Biochemist: The target is a bacterial arginase family protein: MASQYSTQIYLDLDGALTSTASMLQIPSVNLQIWGPRLRFSAPISEIENFYSEIKPYLRPFILYGSGDFHHLSAVWMRRIQEPFSLLSFDNHPDWDIRPPRWCCGGWVNRALEYRWLESAQVWGCSNFELNWPHNLFTPRKVLQSGRLQIFSWKERYPKLSICREGAGL

The starting minibinder, 76 residues long, is: GDDDEDDDDNGAIVIVFNFDEDEIFELELSDGEKVEINGDSFVAFKIKRNKKSIEKTIKKNSSAEEAALKLLALLL

Computed backbone of the complex, before any changes:
Amino acid sequence: MASQYSTQIYLDLDGALTSTASMLQIPSVNLQIWGPRLRFSAPISEIENFYSEIKPYLRPFILYGSGDFHHLSAVWMRRIQEPFSLLSFDNHPDWDIRPPRWCCGGWVNRALEYRWLESAQVWGCSNFELNWPHNLFTPRKVLQSGRLQIFSWKERYPKLSICREGAGL
Amino acid sequence: GDDDEDDDDNGAIVIVFNFDEDEIFELELSDGEKVEINGDSFVAFKIKRNKKSIEKTIKKNSSAEEAALKLLALLL
């Protein structure tokens, strides 16, 4: 009912969520010409051009693309001009410091570059990035300060050695 | 929710849902309607002004998946 008004948008980058958006009655914008240009990673210039085109469509709730595009979350949050925190439910910690800069595996680092983002938590991590040697490519300063916290699923075992338990929330 | 304590806004929070699972999830909306979502392809982003209510929801659930689905249902 309230979802029929401009509080929600589906940014249709590859058609993956068309049926879901229809069931949820979320209006869509066809952006599939952008899909191949943004999938998995993109240069900042492509992201800036895309953002300027779609900025008028952005709403508080954004359904967008398949998971291949979830790095765009670091772009949408740039609208917020006040202190905020990030809660990401994701099987991957998305903390990789290696190039490319704007990619699915590293977008949380781009988010943490934004002055208004005070802290970030990623919940549900159970993937290989948490283990040696992949955990060598992490943003050490923000992890040491606690500005970025990674929480695995709360399982009886095995526990991941570099993640804090989720009990703190 | 309809919470009269909204005047105690304790900050803004962005919630990102990336269900990287090859699975169909059932989402029960506040009016009792049930909707299926494909976890393998679902990514969503939400801005919410009442961070405290989000933190309470997380603490009540036994897994990150349960918390994510509960929050998604509440925020739709």

Where do they meet?

Structural biologist: Binder strands 1 and 4 pair with target strands around Leu87 and Ile62, while its helices cover target Phe89, Trp153 and Phe61. Every structure and outcome here comes from computation, with no affinity measured.

Biochemist: What does the first round, I13V+F42S+V43I+A44F, do?

Structural biologist: Binder Ile13, Phe42, Val43 and Ala44 start against target Leu87, Leu17, Tyr64 and Phe61, respectively. Predicted binding is improved, making this the parent sequence. Strand 4 apparently slips by one residue: binder Ser42 now pairs with target Tyr64 and Gly65, Ile43 contacts Phe61 and Leu63, and Phe44 takes over from binder Phe45 against target Ile62, Trp76 and Met77. The new register may fit better, though no substitution is isolated.

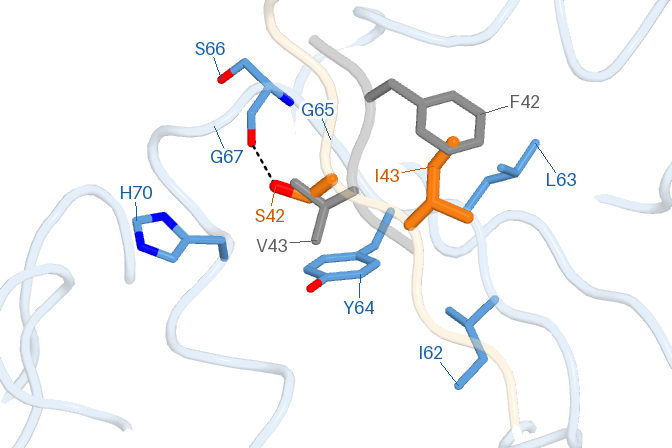
F42S and V43I beside target Ile62 to Gly67 and His70, with old side chains gray, new ones orange and target residues blue. Here and below, any dashes link polar atoms that lie close in one sampled model; some don't hold up in repeat predictions, and the text doesn't count them.

Biochemist: And A12F+I15V+D40N+E55K?

Structural biologist: Binder Ala12, Asp40 and Glu55 hydrogen-bond to target Ser85, Gly67 and Gln121, respectively, and Ile15 touches Phe89. The predicted loss is large. Binder Phe12, Val15 and Asn40 keep those partners, but Lys55 has none, so the charge reversal is one suspect.

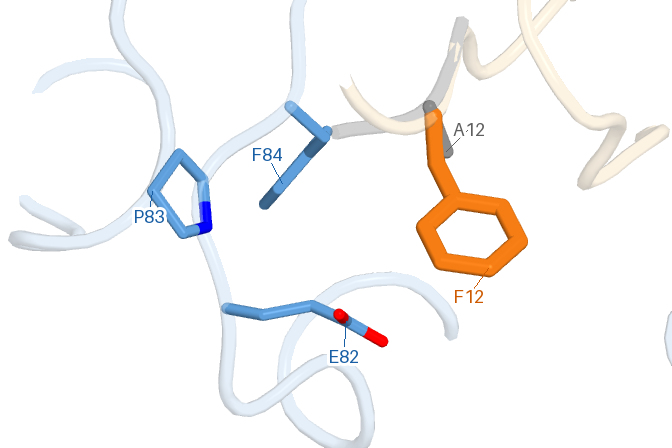
A12F near target Glu82, Pro83 and Phe84.

Biochemist: What about F17S alone?

Structural biologist: In strand 1, binder Phe17 rests on target Phe89. Predicted binding is reduced. Serine hardly reaches that ring, probably giving up useful hydrophobic contact.

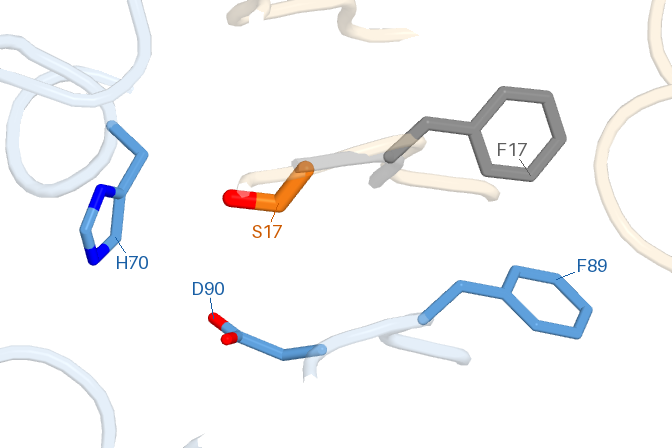
F17S with target His70, Phe89 and Asp90.

Biochemist: What happens with S63A?

Structural biologist: Binder Ser63, just before helix 2, only grazes target Trp153. The result is a large predicted loss. The pose shifts, taking Ala63 toward target Leu24. So faint a contact cannot explain this; perhaps the hydroxyl caps the binder's helix.

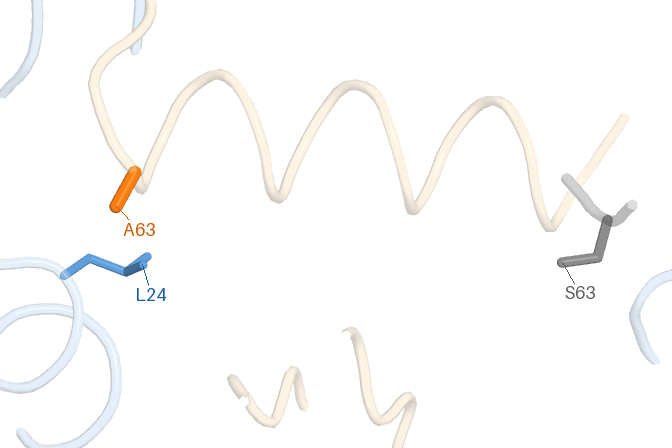
S63A near target Leu24.

Biochemist: And G11V+I15T+F17Y+A67G?

Structural biologist: Binder Ile15 and Phe17 lie against target Phe89, which Ala67 brushes; Gly11 skims target Pro83. This brings a predicted loss. Binder Thr15 scarcely meets Phe89, Tyr17 moves to target Asp90, and binder Val14 loses its pairing with target Ser85. Thinner hydrophobic cover and looser strand pairing may both contribute.

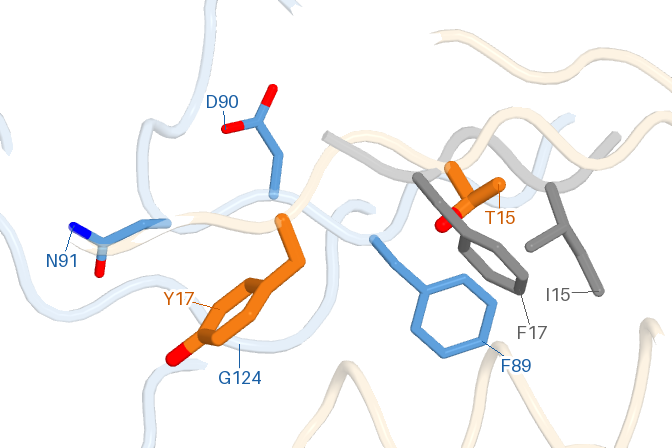
F17Y and I15T with target Phe89, Asp90 and Asn91.

Biochemist: How does S42Y fare?

Structural biologist: Binder Ser42 hydrogen-bonds to the backbone of target Tyr64, Gly65 and Ser66. Predicted binding is sharply reduced. Of those bonds, tyrosine keeps only the one to Tyr64, suggesting that in this register a ring crowds the target loop.

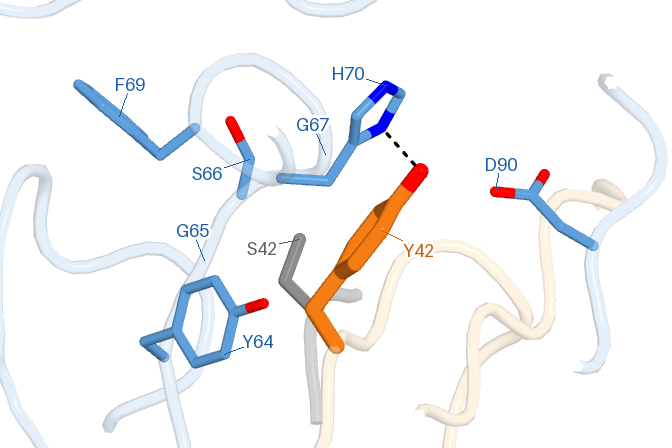
S42Y beside target Tyr64, Gly65, Ser66 and His70.

Biochemist: And L75A?

Structural biologist: Near the end of helix 2, binder Leu75 makes marginal contact with target Gln8. We get a predicted gain, and Ala75 joins the parent sequence. It sits against target Phe61, so the smaller side chain may let the helix settle closer.

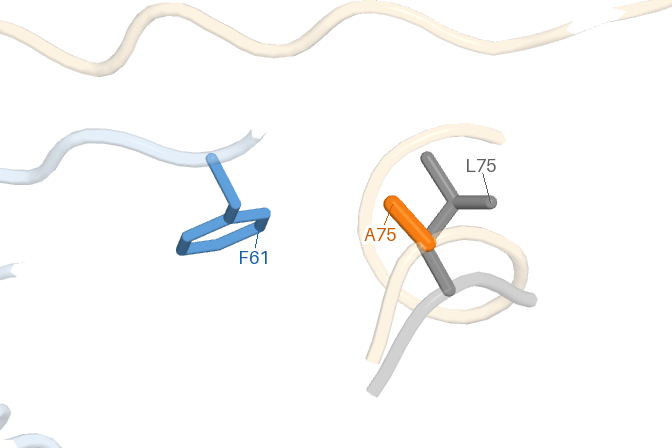
L75A beside target Phe61.

Biochemist: What about G1D+K46E+K51L+A64P?

Structural biologist: Binder Gly1 has no lasting contact, Lys46 forms a salt bridge with target Glu82, Lys51 hydrogen-bonds to target Ser119, and Ala64 touches target Trp153. Predicted binding is essentially unchanged, so the parent sequence stays. Binder Glu46 bridges to target Arg79 instead, Leu51 finds target Leu87, and Pro64 keeps Trp153. New contacts seem to offset lost ones.

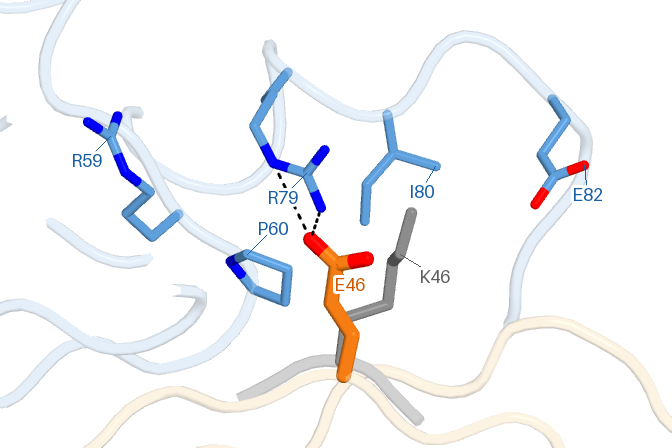
K46E with target Arg79, Ile80 and Glu82.

Biochemist: And L72Q?

Structural biologist: Binder Leu72, in helix 2, leans on target Phe61. Predicted binding is greatly reduced. Glutamine holds no steady contact, probably because its polar amide suits that aromatic patch poorly.

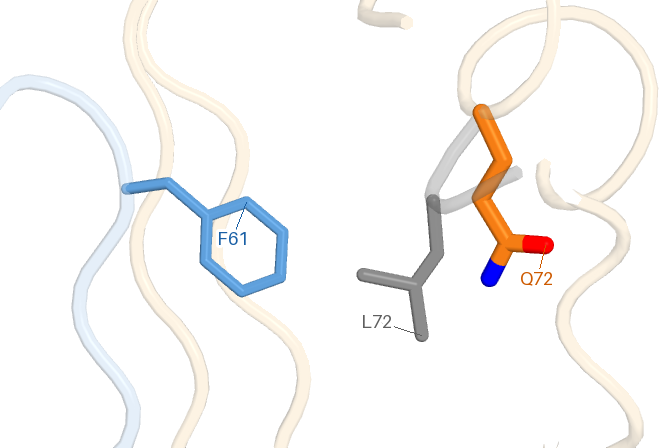
L72Q near target Phe61.

Biochemist: What does V13Y+N18L+A68P+L71I do?

Structural biologist: Binder Val13 touches target Leu87, Asn18 hydrogen-bonds to target His70, and Ala68 and Leu71 cover target Phe89. A large predicted loss follows. The pose changes, binder Tyr13 moves to target Ser85, and Leu18 cannot make the His70 bond. Proline may also distort helix 2, but these effects are inseparable here.

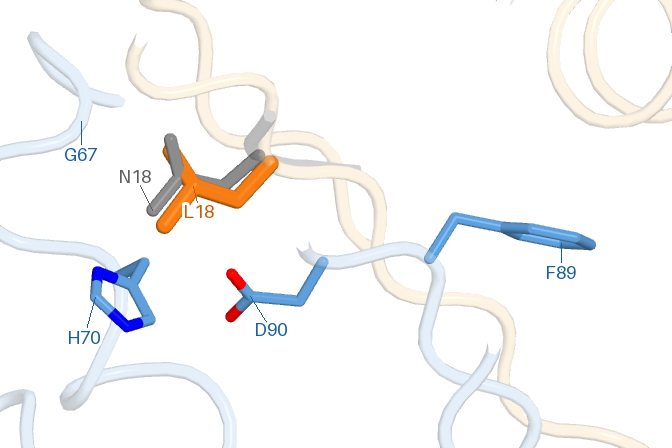
N18L with target Gly67, His70, Phe89 and Asp90.

Biochemist: And A12F+F19L+K59R+S63T?

Structural biologist: Binder Ala12 contacts target Glu82 and Phe84, and Phe19 meets Phe89 and Asn91; Lys59 and Ser63 just brush target Trp123 and Trp153, respectively. Predicted binding is about the same. Binder Phe12 keeps alanine's partners, Leu19 loosens, and Arg59 rests on Trp123. A12F thus looks tolerable, and Thr63 retains a hydroxyl, consistent with helix capping.

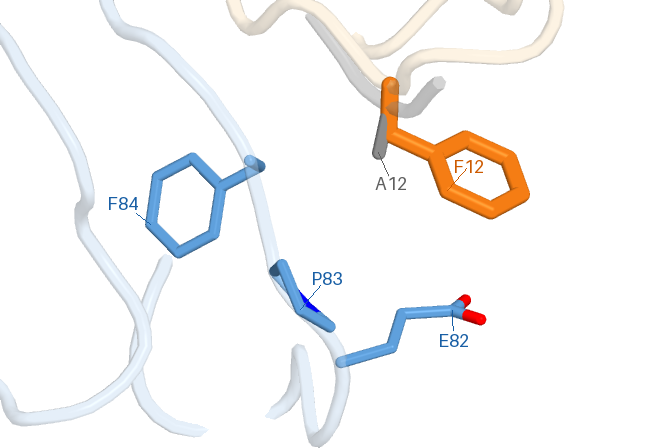
A12F beside target Glu82, Pro83 and Phe84.

Biochemist: What about L76F?

Structural biologist: The binder's terminal Leu76 lies on target Leu24 and Phe61. There is no clear predicted gain or loss. Phenylalanine also reaches target Gln8 and Ile26, but either hydrophobic side chain seems sufficient, and leucine stays.

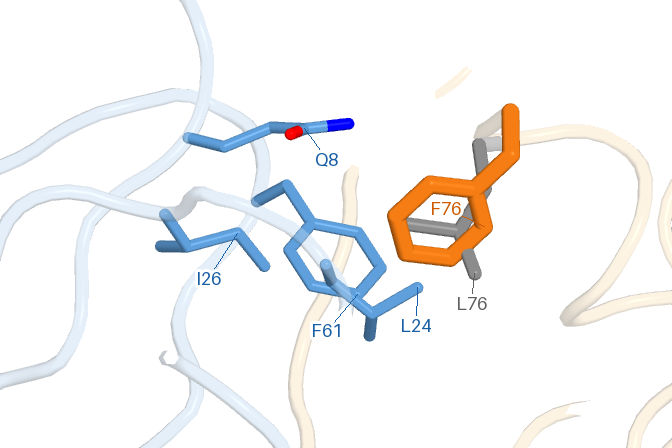
L76F among target Gln8, Leu24, Ile26 and Phe61.

Biochemist: And K48Y+I58F+S63L+A64I?

Structural biologist: Binder Ile58 nestles against target Phe89, Trp123 and Trp153. Binder Ala64 and, faintly, Ser63 also meet Trp153, while Lys48 grazes target Glu82. The predicted loss is severe. In a shifted pose, binder Tyr48 bonds to Glu82, Phe58 and Leu63 lack stable contacts, and Ile64 lands on target Phe61. Added bulk or the missing hydroxyl at 63 could dislodge the helices.

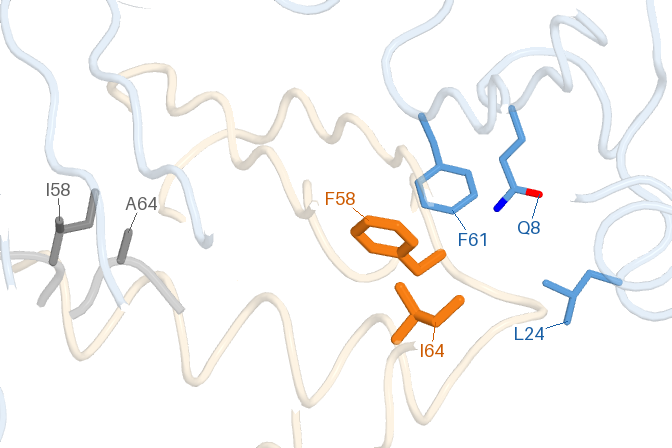
A64I and I58F, with target Gln8, Leu24 and Phe61.

Biochemist: How about N18D+I37Y+S41N+S42W?

Structural biologist: Binder Asn18 bonds to target His70, Ile37 skims Thr20, Ser41 touches Leu17, and Ser42 grips the backbone from Tyr64 to Ser66. Predicted binding is much reduced. Binder Asp18 loses the His70 bond and sits near negatively charged target Asp90, while Trp42 drops the bonds to target Gly65 and Ser66. Repulsion and crowding are both plausible.

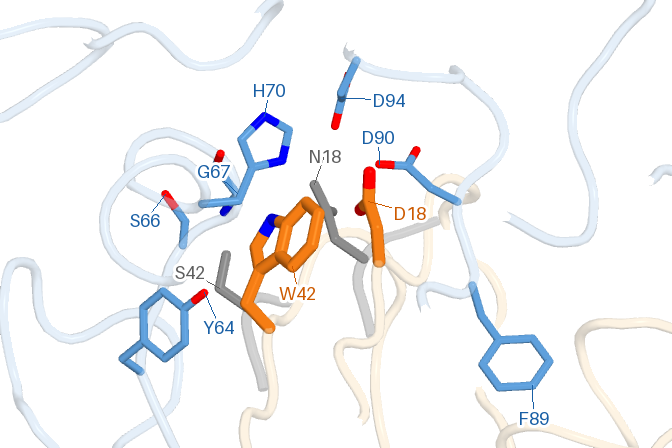
S42W and N18D with target Tyr64, Gly67, His70 and Asp90.

Biochemist: And E55P?

Structural biologist: From helix 1, binder Glu55 hydrogen-bonds to target Gln121. This gives a large predicted loss. Like lysine earlier, proline loses that bond, and it probably disrupts the helix too.

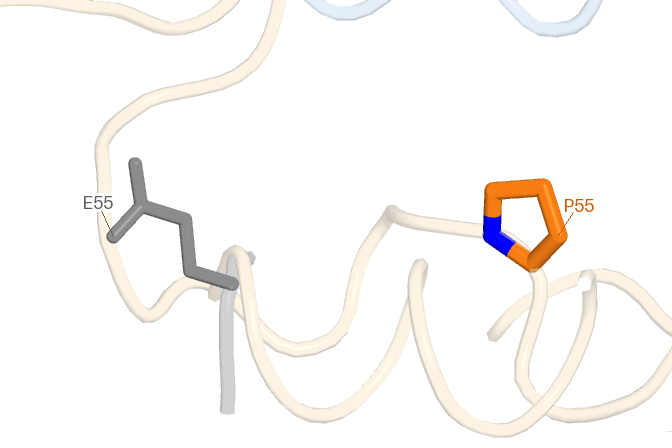
E55P, with no target residue near enough to draw.

Biochemist: What does A12Y+N18E+S42T+K46E do?

Structural biologist: Binder Ala12 and Lys46 contact target Glu82, Asn18 bonds to His70, and Ser42 to the backbone around Gly65. Predicted binding is reduced. Binder Tyr12 bonds to Glu82, Thr42 keeps its strand pairing, and Glu46 again finds target Arg79. Binder Glu18 loses His70 and approaches target Asp90, making repulsion a suspect once more.

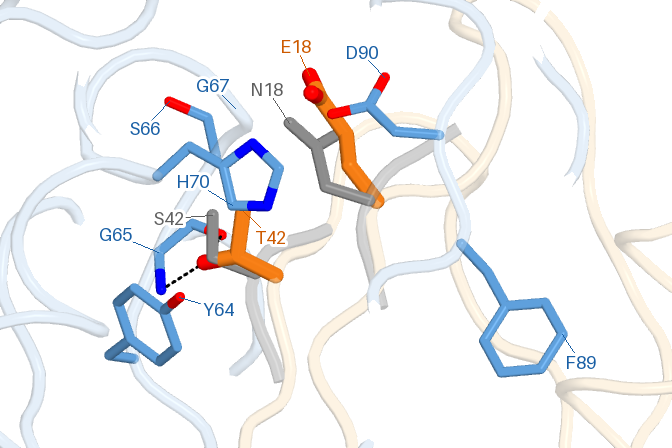
S42T and N18E with target Tyr64, Gly65, His70 and Asp90.

Biochemist: Which design comes out best?

Structural biologist: The one carrying I13V+F42S+V43I+A44F+L75A, with a confidently modelled interface and improved predicted binding over the start: GDDDEDDDDNGAVVIVFNFDEDEIFELELSDGEKVEINGDSSIFFKIKRNKKSIEKTIKKNSSAEEAALKLLALAL

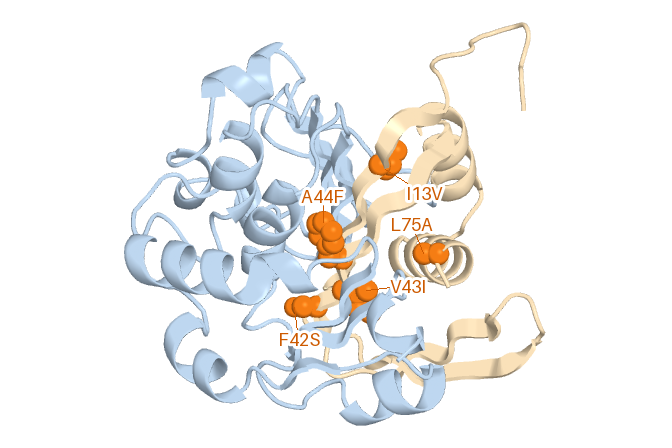
The final complex, target pale blue and binder pale orange, with side chains that differ from the start as orange spheres.

Biochemist: So what does this target want?

Structural biologist: The predictions favor two paired strands, binder 12 to 18 along target Ser85 to Phe89, and binder 42 to 46 along target Pro60 to Gly65. On the binder, they favor small Ser42, hydrophobic Ile43 and aromatic Phe44. Target Phe89 suits nonpolar neighbors such as binder Ile15, Phe17 and Ile58, while target Phe61 suits binder Leu72 and compact Ala75.

They also favor keeping binder Asn18, Glu55 and a hydroxyl at 63, though the evidence at 18 comes only from combined substitutions. They disfavor rings at 42 in this register, polar replacements at 17 or 72, proline at 55, and probably acidic side chains beside target Asp90.